User: The target, a bacterial octanoyltransferase, has this sequence: MIQVLNLGHVDYTTAQQLQTTLVDLRKRGVIQDTLLLLEHSPVITMGRNAKQKNIVASQEILAQRGVELIECDRGGDVTFHGPGQLVGYPIFDLRSLNPKIGVIEYVRRIEEVLIRSCGDLGIPTTRVEGLTGVWTVNEPQAKIAAIGVHISRAVTSHGFALNVTTDLDYFKLIVPCGISDKPVTSMQHELGKSLTLEEVMPVITRNFGFIFKEQVLWLESLNDLLPTPEDLPARAPETLRRLHEDDLHLG

The starting minibinder is: MRREAEKMERLRREFDEIDQEIEKLAKESKGGNSAEFKKQLAKLMRRLSRVFQEMKREERRASR

This is the structural model for those sequences.
Amino acid sequence: MIQVLNLGHVDYTTAQQLQTTLVDLRKRGVIQDTLLLLEHSPVITMGRNAKQKNIVASQEILAQRGVELIECDRGGDVTFHGPGQLVGYPIFDLRSLNPKIGVIEYVRRIEEVLIRSCGDLGIPTTRVEGLTGVWTVNEPQAKIAAIGVHISRAVTSHGFALNVTTDLDYFKLIVPCGISDKPVTSMQHELGKSLTLEEVMPVITRNFGFIFKEQVLWLESLNDLLPTPEDLPARAPETLRRLHEDDLHLG
Amino acid sequence: MRREAEKMERLRREFDEIDQEIEKLAKESKGGNSAEFKKQLAKLMRRLSRVFQEMKREERRASR
């Protein structure tokens, strides 16, 4: 089961604190798989492979635009989050899936969810070999969604960012993931019309259920993340389960 | 600005304190009383949810 929570607008640091708590609860088998959906105030994040040269704007320009700069533990280089970008943070135990999956398959499934969701909303997208994220099919190929994850003892954090109505001018402040020759786009730009994050969320969550072969349950608040029933699945945390490294990062 | 920053810092500390209580509770109840664990966890999650909503409110005020 995937529990879905629409957090609305949340600052990046606050969402980091929440993810840390939920990752710990998920590692202990206290909560089920959870998908957080939200948007952030303007922020440039520097992942594990971030290069400072990929931040083009000065500190003064960032301050003028109201853009925070934050280091984080996701995979990947530099990216931007801001209003109108749908951010999704799956807090999943990959070993609890049937069949269980590794990190490469997990990222491929996120890509598939985003590709199918864009297609369902009328936007043809694809993968580009050697590049992260989800890209438009037509030339010039433009990045519509970014993916960067962290995995600790098989529990995921971070995830994806889909440009719905994102102010794309913010991307001029960076060279995203060191890719200077490929543009960014948004669903609004590709469709020639506006849509809300709330219109996109049901499509995303339906495709999460389809691709991960899990039931989807919408929750109203953090309170609803309370522990699962006492009868745990027979293959839930075993003393013989192999532990994964804390340093698995893909982006 | 100073009062807003100070309030946010207090909320972040309160969040961290609740997170530490949850971690301690989860450690102590490993293989223990699941009914009592669920009851105590529900109380902590309610407090966490309240603090989280207050942090969101302060973030909105600071962005005006």

Where do they meet?

Advisor: The binder's two helices lie across the target's helix running from Thr14 to Arg28, the stretch around Leu7 to Asp11, and residues from Leu222 onward. All effects on binding are estimated from modelled structures, with no experimental test. Mutations are in the binder, and each mutant is compared with the baseline, the best design so far.

User: What does histidine in place of Lys56 do? The lysine hydrogen-bonds to the target's Leu7 backbone and rests against Val10.

Advisor: Predicted binding is reduced. The binder shifts, and histidine lies against the target's Gly8 and His9, bonding to the latter's backbone. It probably lacks lysine's reach.

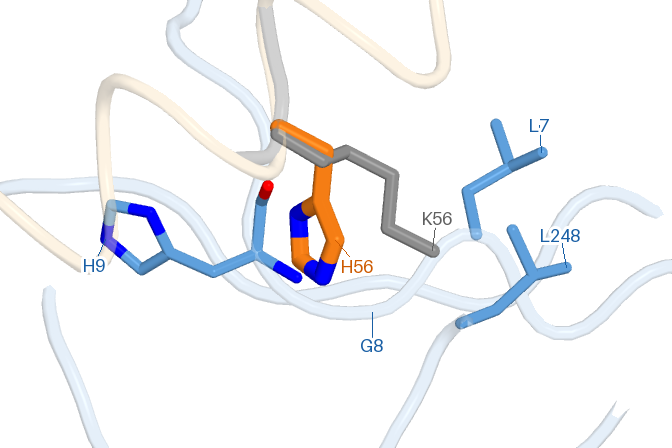
Histidine in place of Lys56 near the target's Leu7, Gly8 and His9, with the old side chain gray (overlaid on the new pose), the new one orange and target residues blue. Each close-up shows one of several predicted models, with close polar atoms joined by dashes; some don't hold up in repeat predictions, and the text doesn't count them.

User: And phenylalanine in place of that same Lys56?

Advisor: The modelled interaction gets much weaker, with no reliable placement of the binder. This rigid ring cannot donate a hydrogen bond, which may explain why it fares worse than histidine.

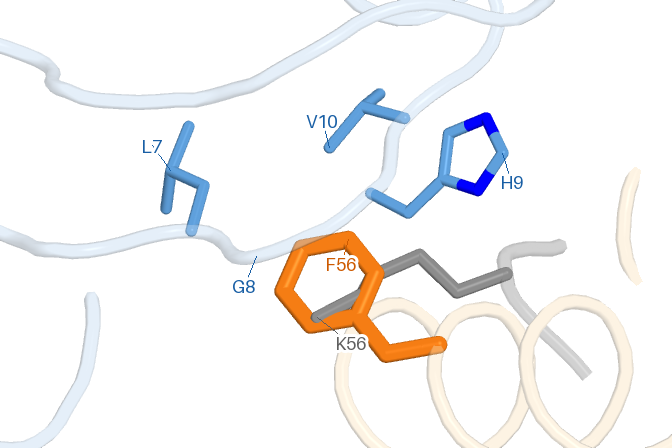
Phenylalanine in place of Lys56, with target residues Leu7 to Val10.

User: What about tryptophan in place of Ile22, with tyrosine in place of Lys38? Ile22 grazes the target's Thr21 and Leu25, while Lys38 bonds to its Thr228 backbone.

Advisor: Predicted binding is far weaker. Tryptophan meets the target's Thr21, Asp24 and Leu25, and tyrosine its Val30 and Leu232. The added bulk may drive the accompanying shift in pose, but neither mutation can be singled out.

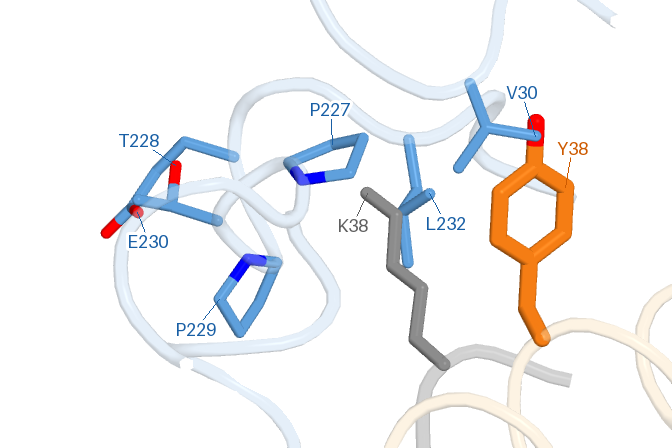
Tyrosine in place of Lys38, near the target's Val30, Thr228 and Leu232.

User: Phe52 nestles among the target's Leu7, Val10, Thr14, Leu18 and Leu222. How does valine in place of Phe52 fare?

Advisor: Predicted binding is sharply reduced, and the pose becomes uncertain. Valine is probably too small to fill this largely hydrophobic pocket.

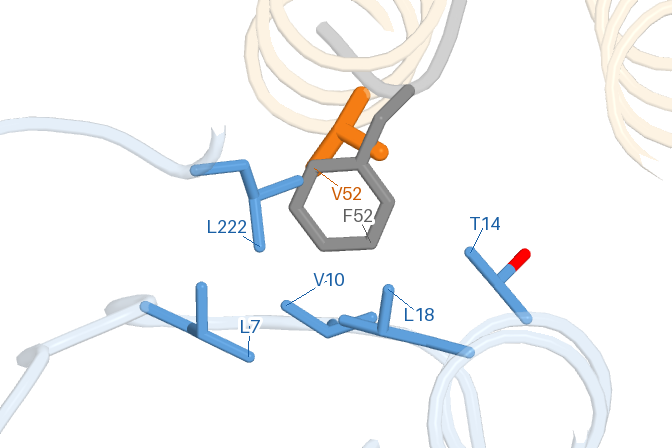
Valine in place of Phe52, with the target's Leu7, Val10, Thr14, Leu18 and Leu222.

User: Take tyrosine in place of Phe37, plus phenylalanine in place of Leu48. Phe37 sits against the target's Val30, and Leu48 skims its Thr21.

Advisor: Together they make the modelled interaction much weaker. Tyrosine hardly reaches Val30, while the new phenylalanine contacts the target's Leu18 and Thr21. Lost packing or crowding could each be responsible.

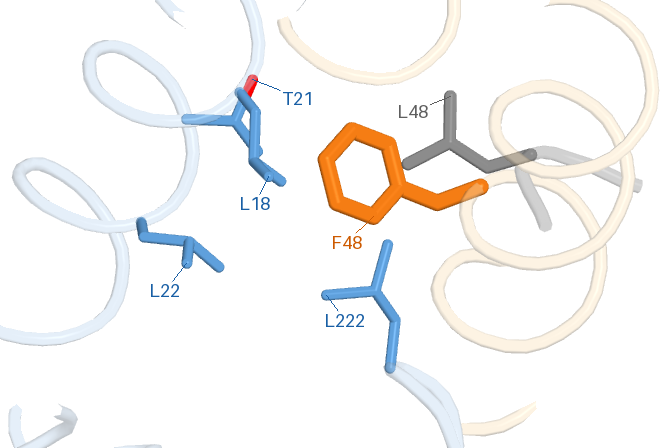
Phenylalanine in place of Leu48, near the target's Leu18, Thr21 and Leu222.

User: Back in the pocket by the target's Leu7 and Leu18, what about tyrosine in place of Phe52?

Advisor: Predicted binding is much weaker, and no dependable pose emerges. The pocket likely has neither room nor a bonding partner for the extra hydroxyl.

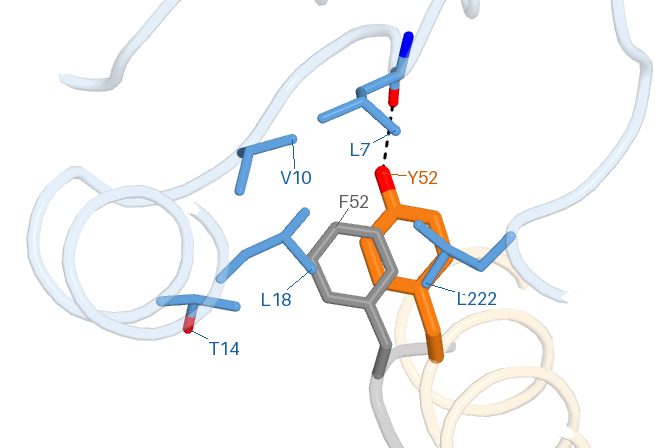
Tyrosine in place of Phe52, with the target's Leu7, Val10, Thr14, Leu18 and Leu222.

User: Glu59 bonds to the target's Thr14 and Asp11 backbone, close to Asp11's negative charge. What follows from asparagine in place of Glu59?

Advisor: Predicted binding is improved, and this mutant becomes the baseline. Asparagine stays against Asp11 and bonds to the target's Ser41, while the binder's Arg12 gains a salt bridge with Asp11. Relief of charge repulsion is the likely reason.

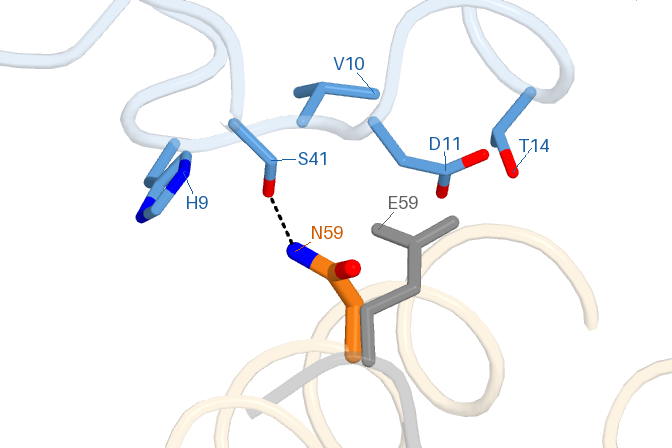
Asparagine in place of Glu59, near the target's Asp11, Thr14 and Ser41.

User: Besides that salt bridge, Arg12 touches the target's Thr13, Thr14 and Gln17. What about lysine in place of Arg12?

Advisor: Predicted binding is essentially unchanged, so the baseline stays. The pose shifts, and lysine only brushes Asp11 and Thr14. Keeping a positive charge nearby may be enough.

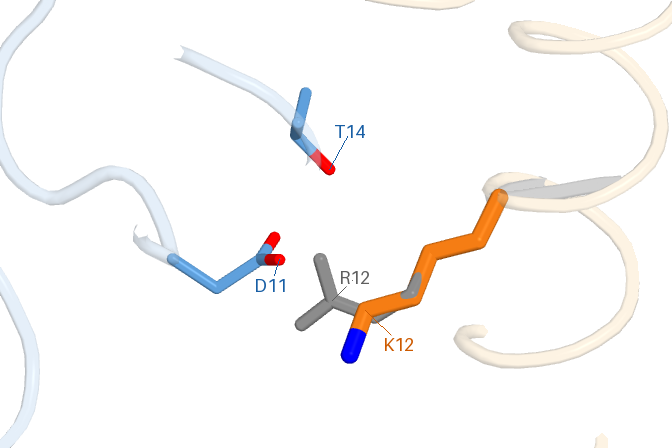
Lysine in place of Arg12 by the target's Asp11 and Thr14, with the old binder overlaid on the new pose.

User: And glutamine in place of Phe52, the ring in the hydrophobic pocket?

Advisor: The modelled interaction gets far weaker. The binder adopts a different pose, with glutamine against the target's Leu25. A polar amide presumably cannot anchor it in the pocket.

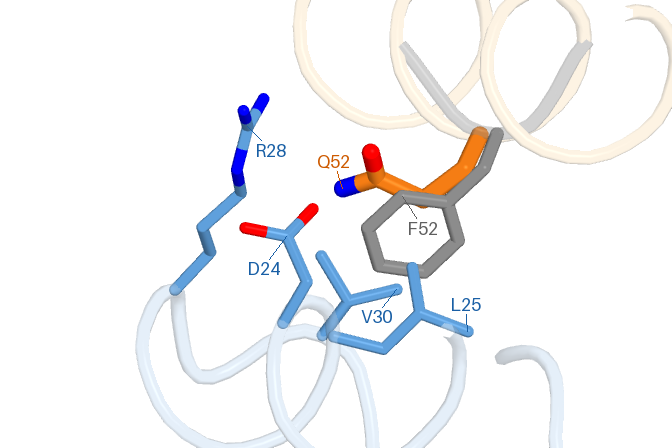
Glutamine in place of Phe52 near the target's Asp24, Leu25 and Arg28, with the old binder overlaid on the new pose.

User: Consider arginine in place of Ala26, with glutamate in place of Arg46. Ala26 lies against the target's Arg28, and Arg46 just reaches its Asn223.

Advisor: Predicted binding is greatly reduced, with no trustworthy pose. Repulsion between the new arginine and Arg28 is plausible, though the glutamate may contribute.

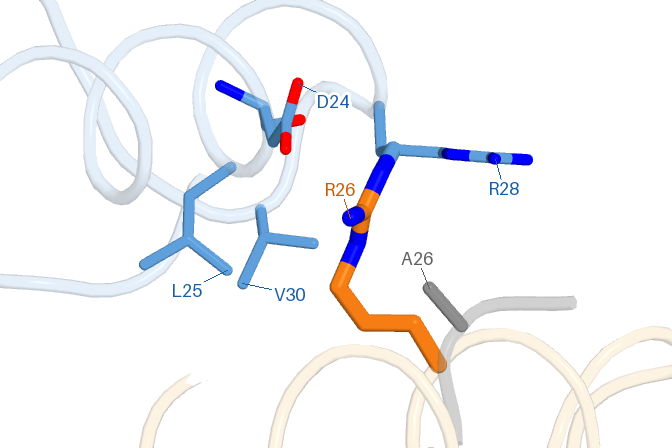
Arginine in place of Ala26, near the target's Asp24, Leu25 and Arg28.

User: Leu41 contacts the target's Leu25, Val30 and Leu226. What does isoleucine in place of Leu41 do?

Advisor: It leaves predicted binding much weaker. Isoleucine keeps only Leu226, and the binder's Met45 also loses Leu25. Branching nearer the backbone seems to fit this hydrophobic patch poorly.

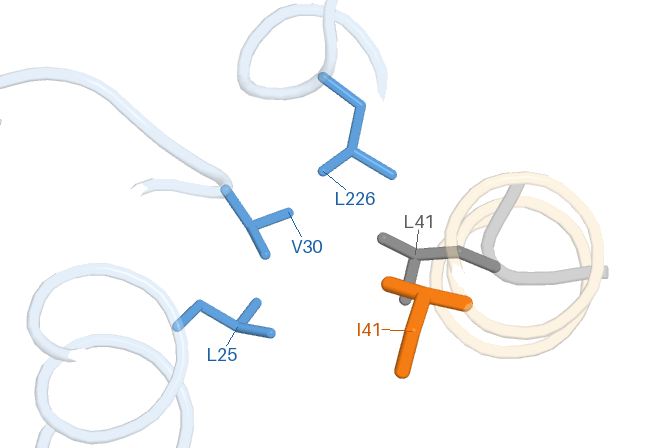
Isoleucine in place of Leu41, with the target's Leu25, Val30 and Leu226.

User: In this baseline, Lys38 has no consistent contact with the target. What about glutamate in place of Lys38?

Advisor: The modelled interaction gets weaker. Glutamate finds no lasting partner either, and the binder's distant Arg12 loses contacts. Local contacts don't explain this, though the charge reversal may matter.

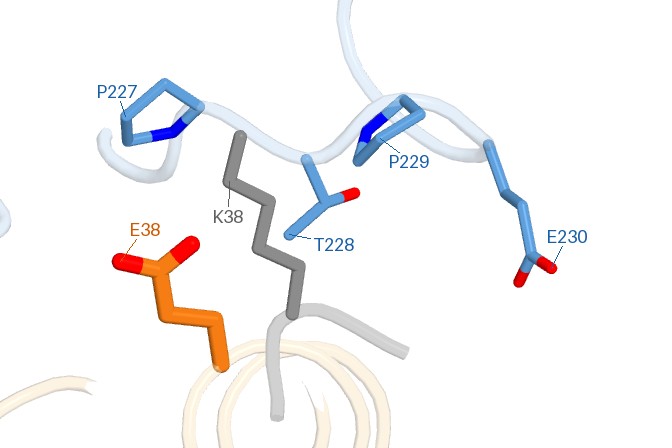
Glutamate in place of Lys38, with target residues Pro227 to Glu230.

User: Phe15 rests on the target's Gln17 and Leu18. How does histidine in place of Phe15 compare?

Advisor: Predicted binding is stronger, so His15 joins Asn59 in the baseline. Histidine lies against the target's Thr14 and Gln17, and the binder's Ser49 gains a hydrogen bond to the target's Asn223. A smaller, polar ring probably suits those polar neighbours.

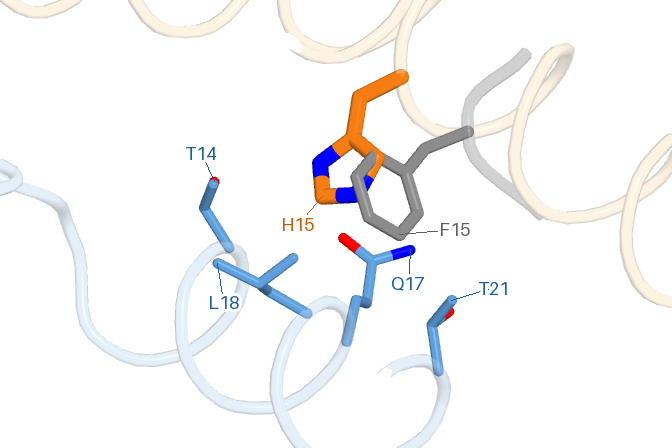
Histidine in place of Phe15, near the target's Thr14, Gln17 and Leu18.

User: What about tryptophan in place of Ser29, with histidine in place of Ser49? Ser29 hydrogen-bonds to the target's Arg28, and Ser49 to its Asn223 and Leu222 backbone.

Advisor: Predicted binding is heavily reduced. Tryptophan touches the target's Leu232, and histidine its Ser221 and Leu222, but the serines' hydrogen bonds are gone. That loss is a likely cause, although the two positions can't be separated.

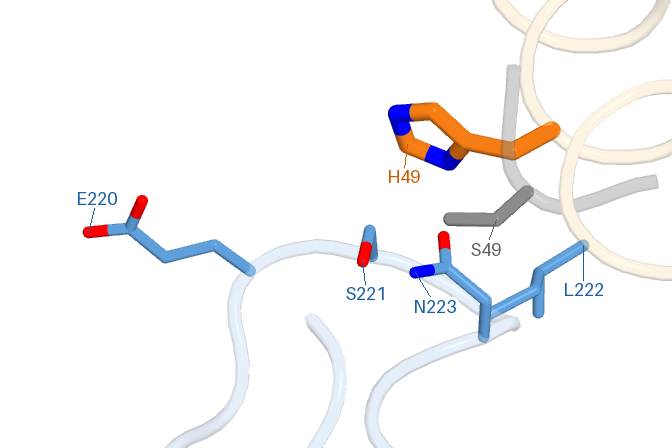
Histidine in place of Ser49, with target residues Glu220 to Asn223.

User: Ile22 now leans on the target's Thr21. What happens with glutamate in place of Ile22?

Advisor: The modelled interaction stays about level, and the baseline keeps isoleucine. Glutamate retains the Thr21 contact, which may offset its closeness to the target's negative Asp24.

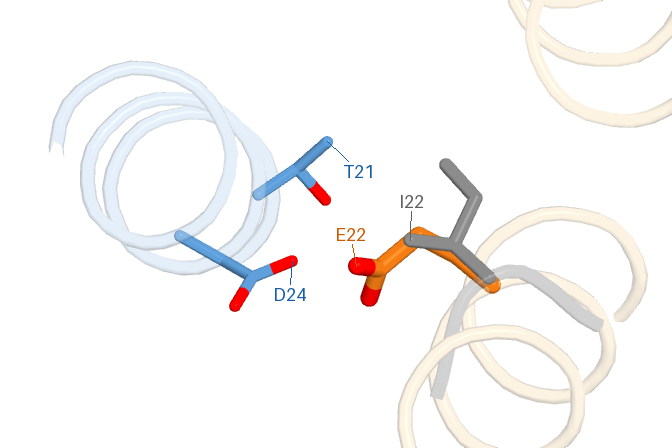
Glutamate in place of Ile22, beside the target's Thr21 and Asp24.

User: And leucine in place of Arg12, which still forms its salt bridge with the target's Asp11?

Advisor: Predicted binding is far weaker. Leucine merely grazes the target's Gln17. Since lysine is tolerated here, the missing positive charge is the probable cause.

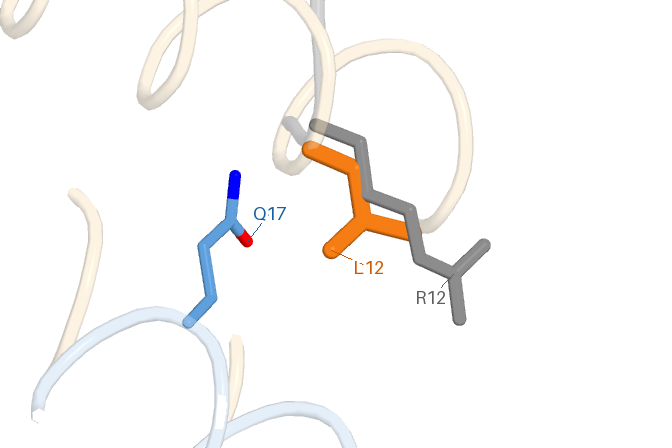
Leucine in place of Arg12 by the target's Gln17, with the old binder overlaid on the new pose.

User: What about leucine in place of Ala26, with arginine in place of Lys38? Ala26 now makes only slight contact with the target's Arg28, and Lys38 lies against its Leu232.

Advisor: The modelled interaction gets stronger, and both mutations enter the baseline. Leucine packs against the target's Thr21 and Asp24, and its backbone bonds to Arg28. Arginine keeps the Leu232 contact and the positive charge. The added packing may help, but credit belongs to the pair.

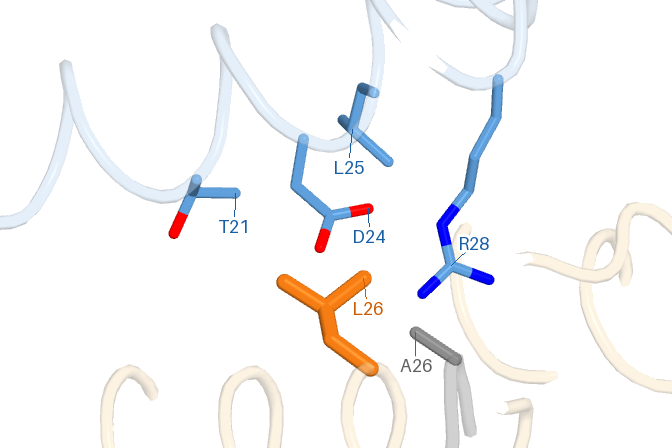
Leucine in place of Ala26, with the target's Thr21, Asp24, Leu25 and Arg28.

User: Which design is best overall?

Advisor: The one carrying His15, Leu26, Arg38 and Asn59, whose predicted binding is much stronger than the starting design's: MRREAEKMERLRREHDEIDQEIEKLLKESKGGNSAEFRKQLAKLMRRLSRVFQEMKRENRRASR

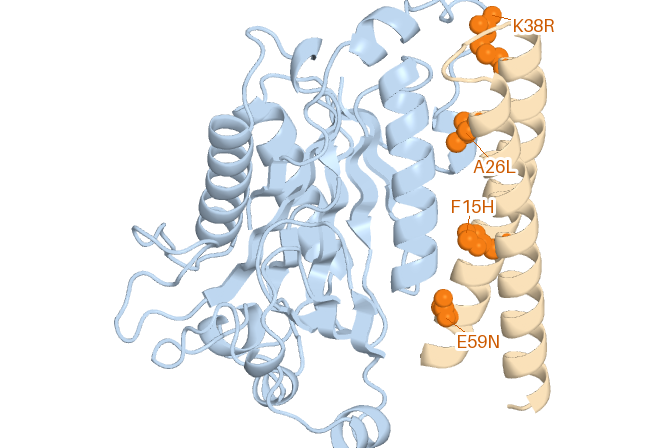
The final complex, with the target pale blue, the binder pale orange and the mutated side chains as orange spheres.

User: What does this target want from a binder?

Advisor: The predictions favor a closely fitted hydrophobic core: the binder's Phe52 in the pocket lined by the target's Leu7, Val10, Leu18 and Leu222, and the binder's Leu41 against the target's Leu25 and Leu226. Even near relatives, tyrosine at 52 or isoleucine at 41, are disfavored.

Around that core, they favor lysine over a ring at binder position 56 and a polar histidine at 15. Near the target's Asp11, they prefer a positive side chain at 12 and neutral asparagine over glutamate at 59. Evidence from paired mutations is less certain, but supports Leu26 with Arg38 and keeping the hydrogen-bonding serines at 29 and 49. Position 22 tolerates glutamate, whereas an acid at 38, an uncharged leucine at 12 and the tested pairs that add large rings are best avoided.